# Designing a minibinder for an RNA 2',3'-cyclic phosphodiesterase

An exposed strand flanked by proline-rich loops poses a mixed chemical problem. Its backbone needs hydrogen-bond partners to replace the water a binder displaces, while the surrounding side chains range from oily to positively charged. Such is this site on the RNA 2',3'-cyclic phosphodiesterase from Coriobacteriia, the target of a 63-residue minibinder.

Target sequence: MRLFIALEIPPIMQDEISDLVRPLRAFMPGRFTPRENRHVTLAFLGNVPASALPDVEEAIDKSAAGVRDITLLPNRLGKFGRSSDATFWLGLAEDPNLANLAECLREELRTRGISFDDKPFLAHITLARRARIPKGDLPPLPFPGPTRATHIALFKSTLSSEGASYEELYGVDLEPARQSPQAAPEQNYPSPQ

Starting binder: MSEEEEREEAEEFRISFESLVSALARYLRAGFEPKPRRYTFFKDENDEEEYERALEAAKELAR

Predicted starting complex, target first:
């Protein structure tokens, strides 16, 4: 099974990314990532035997336990590869809690003997692959605002003639954000499973 | 069985001043205090001055 672990993008940010993608589609050809496939990759595992799934799930549980206040803040645009054949992405600002989550997850995978792509973590959202980026400056593009990550999941990637398909095999909700300062005191709720 | 998503070296784009103002306005509306070192949106190495101009414009836009 070809697996990766990622943060889901909350619906408000998904809508705002779509607002950016609209003028971007008019600017350059490419294979634009479908809305449902946009994500923030934490770890790419490659091929993993089904017998390792419990260990992968445990690594997710341990790294996500008590985690809150992961901020997703788009602050740049970038690419991998050549302008004639590029992966075009939306870059996220360094967030200490996001960086810590990614490192904790990678350490939990290592201690369980699970292989992953160990290139330095670069928080980003792929917008298009096989893009041909015109010379010159980018047009004005409306950036999404910040949001909080709410869910970490293990995805199975399957390729077909219609592109990549992602299936969530396992997921954990992150702790809710803190209450507004004006809110009356409330009981602590345990995180949902 | 190396299924590389081989990430070649990342290269960042300079974004327009208008895009930077828009991004900063959304940052401010969300209650975040932007800092120059957290953004690589400028074309030139002297982006502190342009960042400050964008931030002032963003404060007006976020109002």
């Amino acid at each position: 099974m070809r697996l990766f672990i990622a943060l889901e993008i909350p619906p408000i940010m998904q809508d705002e990314i779509s607002d950016l993608v609209r003028p971007l589609r008019a600017f350059m050809p490419g294979r634009f990532t479908p809305r449902e496939n946009r994500h923030v990759t934490l770890a790419f595992l490659g091929n993993v035997p089904a017998s390792a799934l419990p260990d992968v799930e445990e690594a997710i549980d341990k790294s996500a336990a008590g985690v809150r206040d992961i901020t997703l803040l788009p602050n740049r645009l970038g690419k991998f590869g050549r302008s004639s054949d590029a992966t075009f992405w939306l870059g996220l600002a360094e967030d200490p809690n996001l960086a810590n989550l990614a490192e904790c997850l990678r350490e939990e995978l290592r201690t369980r003997g699970i292989s992953f792509d160990d290139k330095p973590f670069l928080a980003h959202i792929t917008l298009a692959r096989r893009a041909r980026i015109p010379k010159g400056d980018l047009p004005p593009l409306p950036f999404p605002g910040p949001t909080r990550a709410t869910h970490i999941a293990l995805f199975k990637s399957t390729l077909s003639s219609e592109g990549a398909s992602y299936e969530e095999l396992y997921g954990v909700d992150l702790e809710p954000a803190r209450q507004s300062p004006q809110a009356a005191p409330e009981q602590n709720y345990p995180s949902p499973q | 069985m190396s299924e590389e998503e081989e990430r070649e070296e990342a290269e960042e784009f300079r974004i327009s001043f208008e895009s930077l103002v828009s991004a900063l306005a959304r940052y401010l509306r969300a209650g975040f205090e932007p800092k120059p070192r957290r953004y690589t949106f400028f074309k030139d190495e002297n982006d502190e001055e342009e960042y400050e101009r964008a931030l002032e414009a963003a404060k007006e836009l976020a109002r």

Every structure and binding effect here is a computed best guess, not a measurement.

Initially, binder residues E11 and F13 pair backbone to backbone with target K79 and L77, while the binder's first helix lies along the target loop around F143. Below, residues belong to the binder unless marked as the target's.

1. What does F to E at position 41 do to predicted affinity? Nothing meaningful, so the starting design stays. The loop phenylalanine rests against target N75 and F143, whereas glutamate finds no lasting partner. E8 also loses its hydrogen bond to the backbone of target G81. These contacts appear dispensable here.

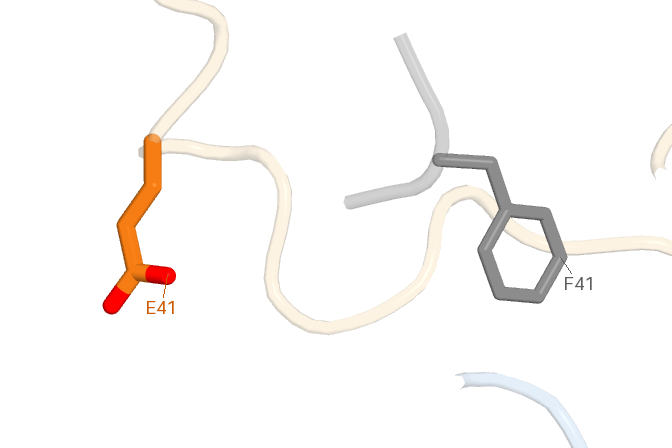
F to E at position 41, with the old binder laid onto the new pose: old side chain gray, new one orange, and no target residues (otherwise blue) near enough to draw. Each close-up shows one of several predicted models, with close polar atoms joined by dashes; a bond that most other predictions lack is treated as absent in the text.

2. What is the predicted effect of R to G at position 26 on binding? Strongly positive, making this the best design so far. This helix arginine forms a salt bridge with target E16 and a hydrogen bond to the backbone of target F143. Glycine gives up both and only grazes target G145 and P146. However, S22 now hydrogen-bonds to the target backbone at F143, and Y27 does so at target L73. Removing the long side chain plausibly lets the helix settle against the target, outweighing glycine's usual cost to helix stability.

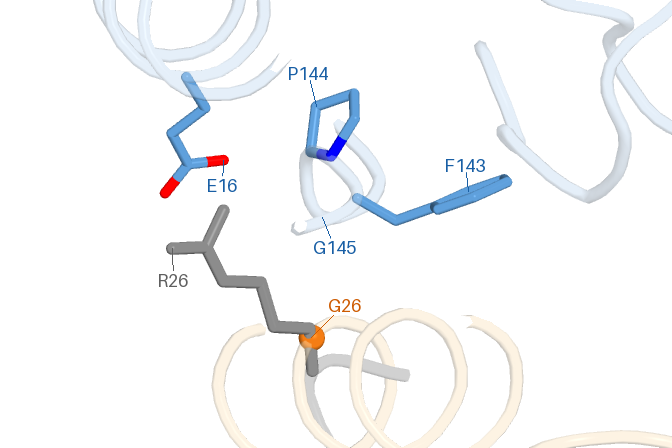
R to G at position 26, with target E16, F143, P144 and G145.

3. Does Y to W at position 27 weaken or strengthen the modelled association? It weakens it, and tyrosine stays. From the helix, tyrosine hydrogen-bonds to the backbone of target L73 and P74 and lies against target L73 and P146. Tryptophan contacts target L73 and N75 but makes neither bond. The larger ring apparently cannot replace a well-placed hydroxyl.

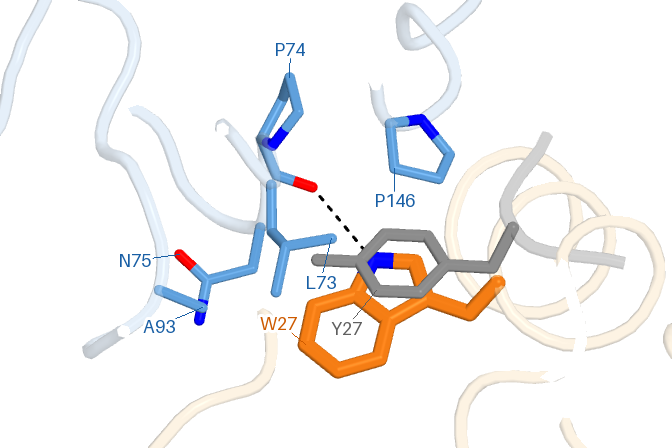
Y to W at position 27, with target L73, P74, N75 and P146.

4. If built, would a variant with E to L at position 6 be expected to outbind the best design so far? Probably not; they come out even, and the mutation is dropped. The loop glutamate has no stable contact, and leucine merely brushes target F80, G81 and T87, presumably burying little surface. New hydrogen bonds from E3 to target H124 and T126 bring no evident benefit.

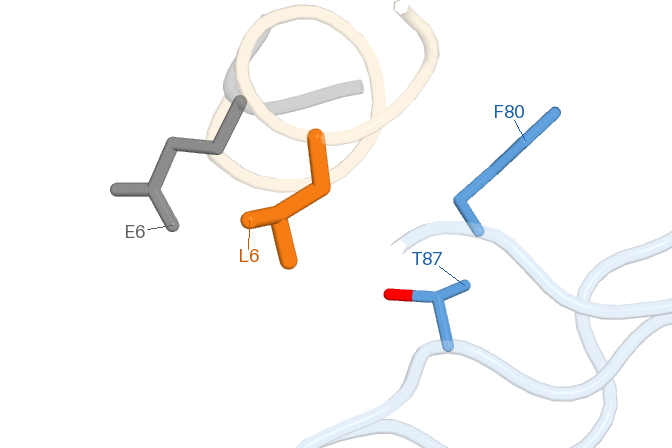
E to L at position 6, with target F80 and T87.

5. Does F to E at position 41 affect predicted binding now that G26 is present? It doesn't appear to, and again it is not kept. The ring's contact with target N75 disappears, while E6, Y27 and K35 pick up contacts with target F80, P74 and A93, respectively. These may offset a small loss.

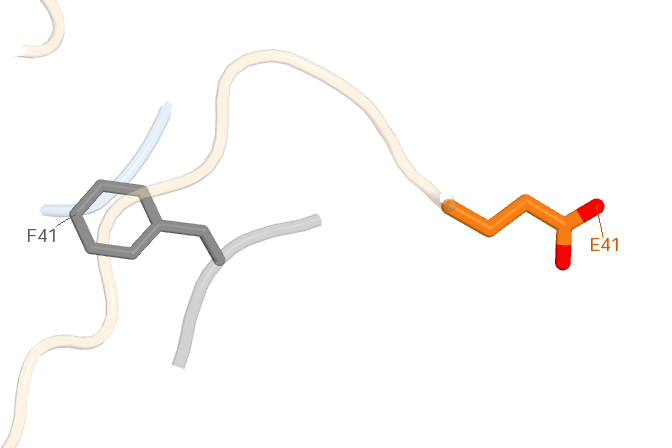
F to E at position 41, with the old binder overlaid on the new pose and no target residue within drawing range.

6. Do E to L at position 4, E to A at position 5 and F to M at position 41 reduce computed affinity? No, they leave it as is, and none is retained. Leucine settles against target F44, while alanine gives up glutamate's contact with that ring and its salt bridge to target R2. Methionine loses the contact with target N75. Gains and losses in these loops may cancel, though the binder also shifts its pose, which blurs the comparison.

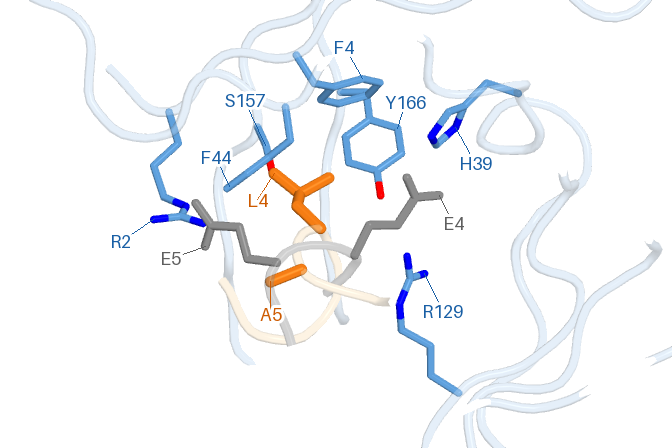
E to L at position 4 and E to A at position 5, with target residues including R2, F4 and F44.

7. What do F to I at position 32, Y to F at position 39 and F to E at position 41 do to predicted affinity? They raise it, and all three loop mutations carry forward. Isoleucine keeps the nonpolar contacts with target L73 and P146 but releases target T71. F39, lacking tyrosine's hydroxyl, comes to rest on target N75 as position 41 leaves it, and R38 gains a backbone hydrogen bond to the same asparagine. Since E41 alone is neutral, the benefit probably involves position 32 or 39, but neither is isolated.

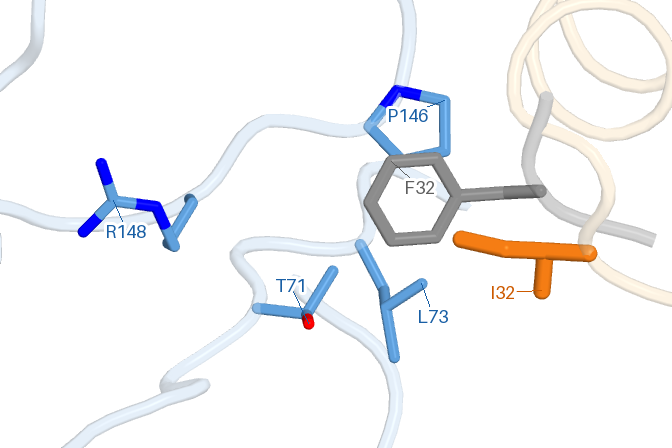
F to I at position 32, with target T71, L73, P146 and R148.

8. What is the modelled effect on binding of E to D at position 12 with R to K at position 38? Neutral, so neither is kept. The shorter aspartate preserves the strand's salt bridge to target R76, with less packing. Lysine loses arginine's backbone hydrogen bond to target N75 and its contact with target A93, and E4 and E5 leave target F44. The contacts don't explain why these losses cost so little.

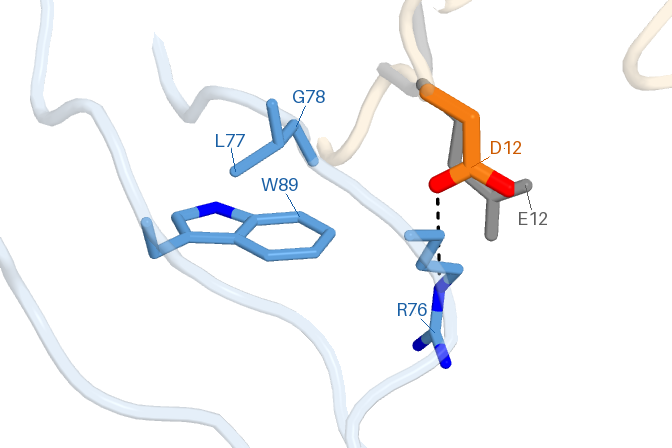
E to D at position 12, with target R76, L77, G78 and W89.

9. Do E to S at position 18 and R to N at position 38 weaken or strengthen the predicted association? They strengthen it, giving a new best design so far. On the helix, serine only skims target P140, where glutamate sat against it. In the loop, asparagine keeps the backbone hydrogen bond to target N75 and the contact with target A93. No new contact explains the gain. Perhaps small neutral side chains are easier to withdraw from water than long charged ones, but their contributions cannot be separated.

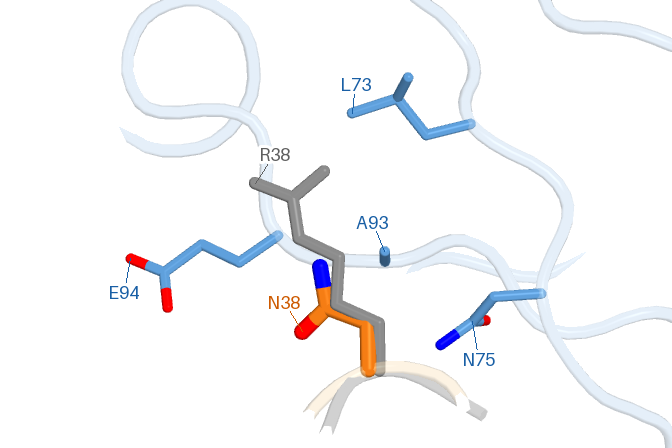
R to N at position 38, with target L73, N75, A93 and E94.

10. Would a variant with S to T at position 22 and I to F at position 32 outbind the best design so far? Probably not; it is predicted to fall short and is set aside. Threonine keeps the hydrogen bond to the backbone of target F143 and adds contact with target P142. Phenylalanine regains target T71, and E3 and R7 gain hydrogen bonds too. The added contacts don't explain the decline, though extra bulk at either position might disturb how the helix sits.

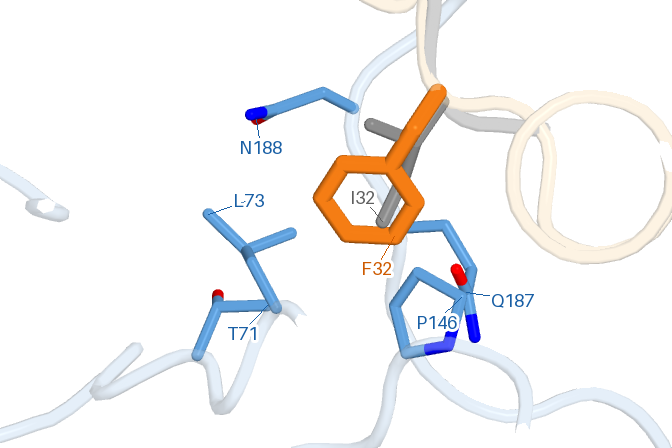
I to F at position 32, with target residues including T71, L73 and P146.

11. Do E to R at position 4, E to V at position 12 and T to S at position 40 affect computed binding? They don't appear to, and none carries forward. Arginine leans on target F44 as glutamate did. Valine still touches target R76 but cannot form the salt bridge, and serine just reaches that same residue. R37 and N38 gain backbone hydrogen bonds to it, so the salt bridge may be either unimportant or compensated.

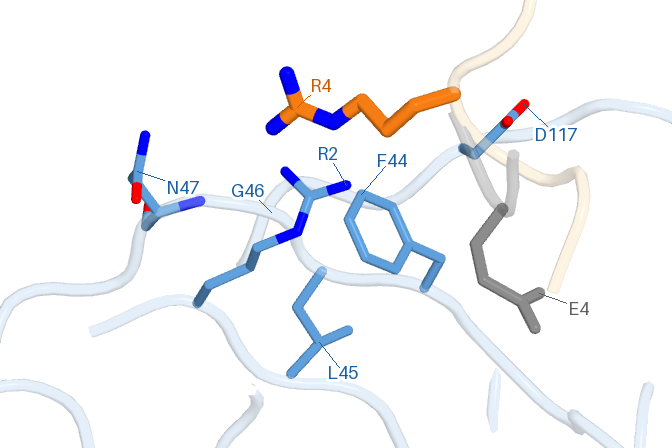
E to R at position 4, with the old binder overlaid on the new pose and target residues including R2, F44 and D117.

12. Does F to Y at position 13 reduce predicted affinity? No, it holds steady, and phenylalanine stays. Tyrosine maintains the strand pairing with target L77, though it no longer packs against that residue. Its ring still nestles among target G78, K79, F88, I133 and L138. This pocket seems to tolerate a hydroxyl without rewarding it.

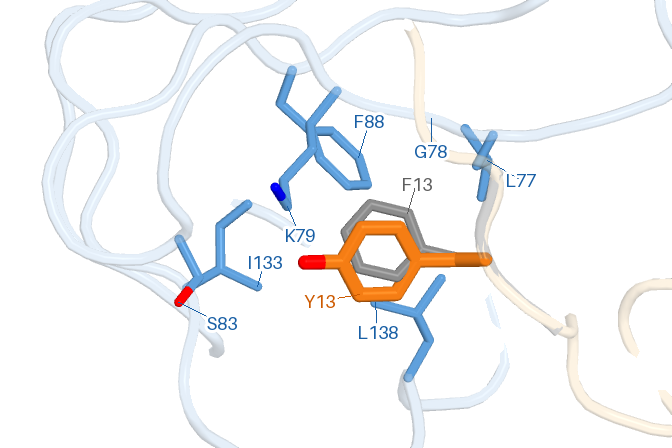
F to Y at position 13, with target residues including L77, F88, I133 and L138.

13. What do E to R at position 4, S to H at position 22 and G to R at position 26 do to modelled affinity? They lower it, and are discarded. R4 leaves target F44 and barely reaches target H124. Histidine keeps the hydrogen bond to the backbone of target F143 while pressing on target P142 and F143. R26 restores its salt bridge to target E16 and its own bond to the target backbone. Given variant 2, renewed bulk at position 26 is the likeliest culprit, although the other mutations may contribute.

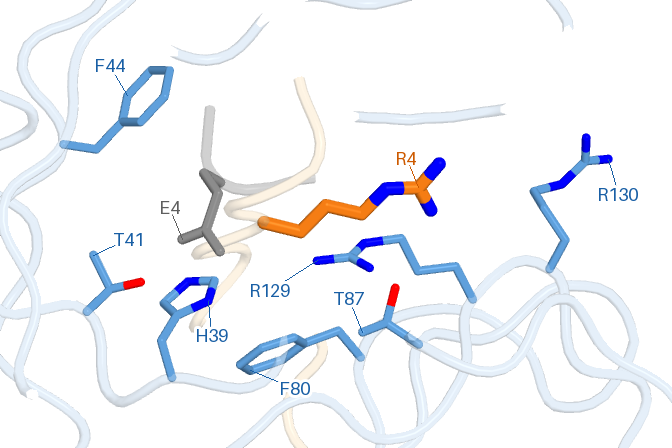
E to R at position 4, with target residues including H39, T41 and F44.

14. What is the expected effect of M to Q at position 1 on binding? Neutral, so methionine remains. It makes only glancing contact with target R129 and L159, and the more polar glutamine does likewise with target R2 and F44. The chain's tip seems too loosely engaged for polarity to matter.

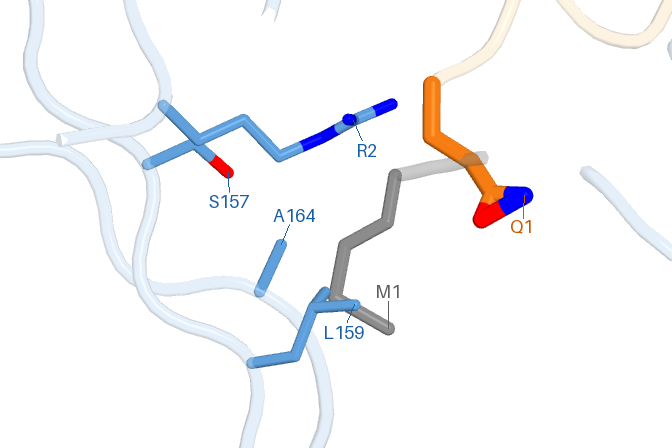
M to Q at position 1, with target R2, S157, L159 and A164.

15. Do S to T at position 18, I to L at position 32 and F to H at position 39 weaken or strengthen the computed association? They weaken it greatly, and none is kept. Threonine gains contact with target P140, but leucine loses target P146 and scarcely reaches target L73, while histidine lets go of target N75. Y27 moves over to target N75 and A93, abandoning target P146 and its hydrogen bonds to the backbone of target L73 and P74. That loss echoes variant 3 and suggests that surrounding residues hold the tyrosine in place, though no single mutation can be blamed.

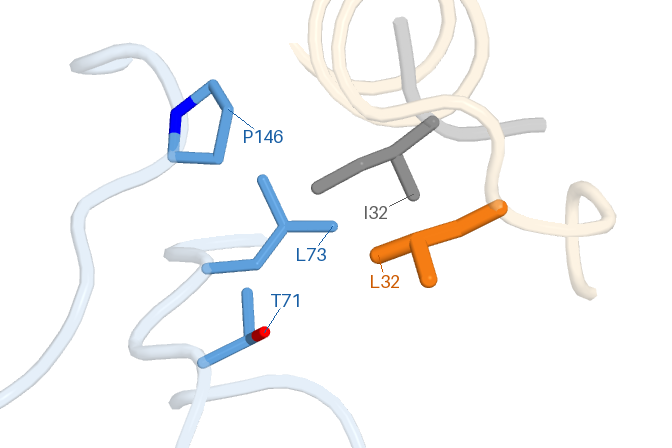
I to L at position 32, with target T71, L73 and P146.

16. Would E to R at position 3, E to R at position 5 and E to D at position 9 beat the best design so far? Probably not; predicted binding is even, and the design is unchanged. R5 gains contact with target D117 and a backbone hydrogen bond to target K119, while R3 and D9 only brush the surface. A10 loses its contact with target W89. This loop appears fairly indifferent to charge.

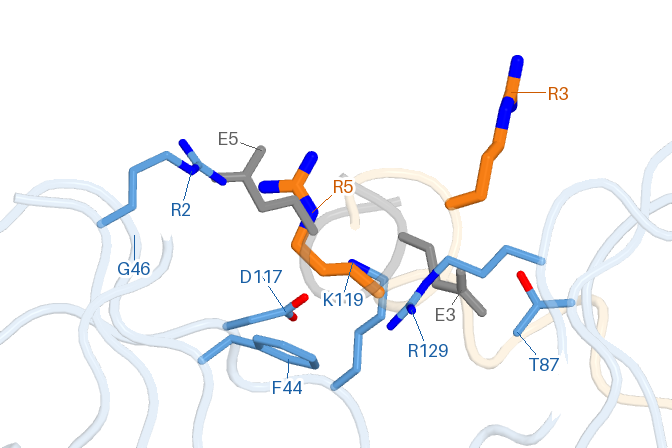
E to R at positions 3 and 5, with target residues including F44, D117, K119 and R129.

The best design overall is variant 9, with a confidently modelled interface and far better predicted binding than the start. It carries E to S at position 18, R to G at position 26, F to I at position 32, R to N at position 38, Y to F at position 39 and F to E at position 41.

Final binder: MSEEEEREEAEEFRISFSSLVSALAGYLRAGIEPKPRNFTEFKDENDEEEYERALEAAKELAR

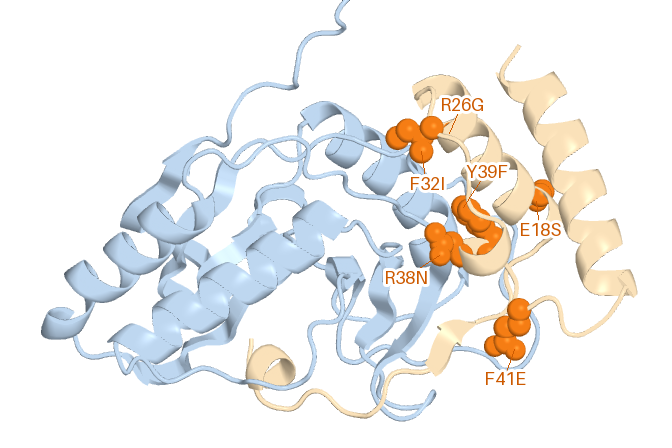
The final complex, with the target pale blue, the binder pale orange and side chains that differ from the start as orange spheres.

What does this target want? The favored designs all pair a short strand with target L77 and K79 and place an aromatic ring, F or Y, at position 13. I15 and A23 cover target F143, while S19 and S22 hydrogen-bond to the backbone of that target loop. The clearest predicted preferences are glycine over arginine at position 26 and tyrosine over tryptophan at position 27, where it bonds to the backbone of target L73 and P74. Less certainly, because they change in groups, the predictions favor serines at positions 18 and 22, isoleucine at 32, asparagine at 38 and phenylalanine at 39.

The binder's N-terminal loop and positions 12 and 41 tolerate the changes tried. The predictions argue against adding bulk to the helix face around positions 22 and 26, even for a salt bridge, and against changes that pull Y27 off the target's backbone.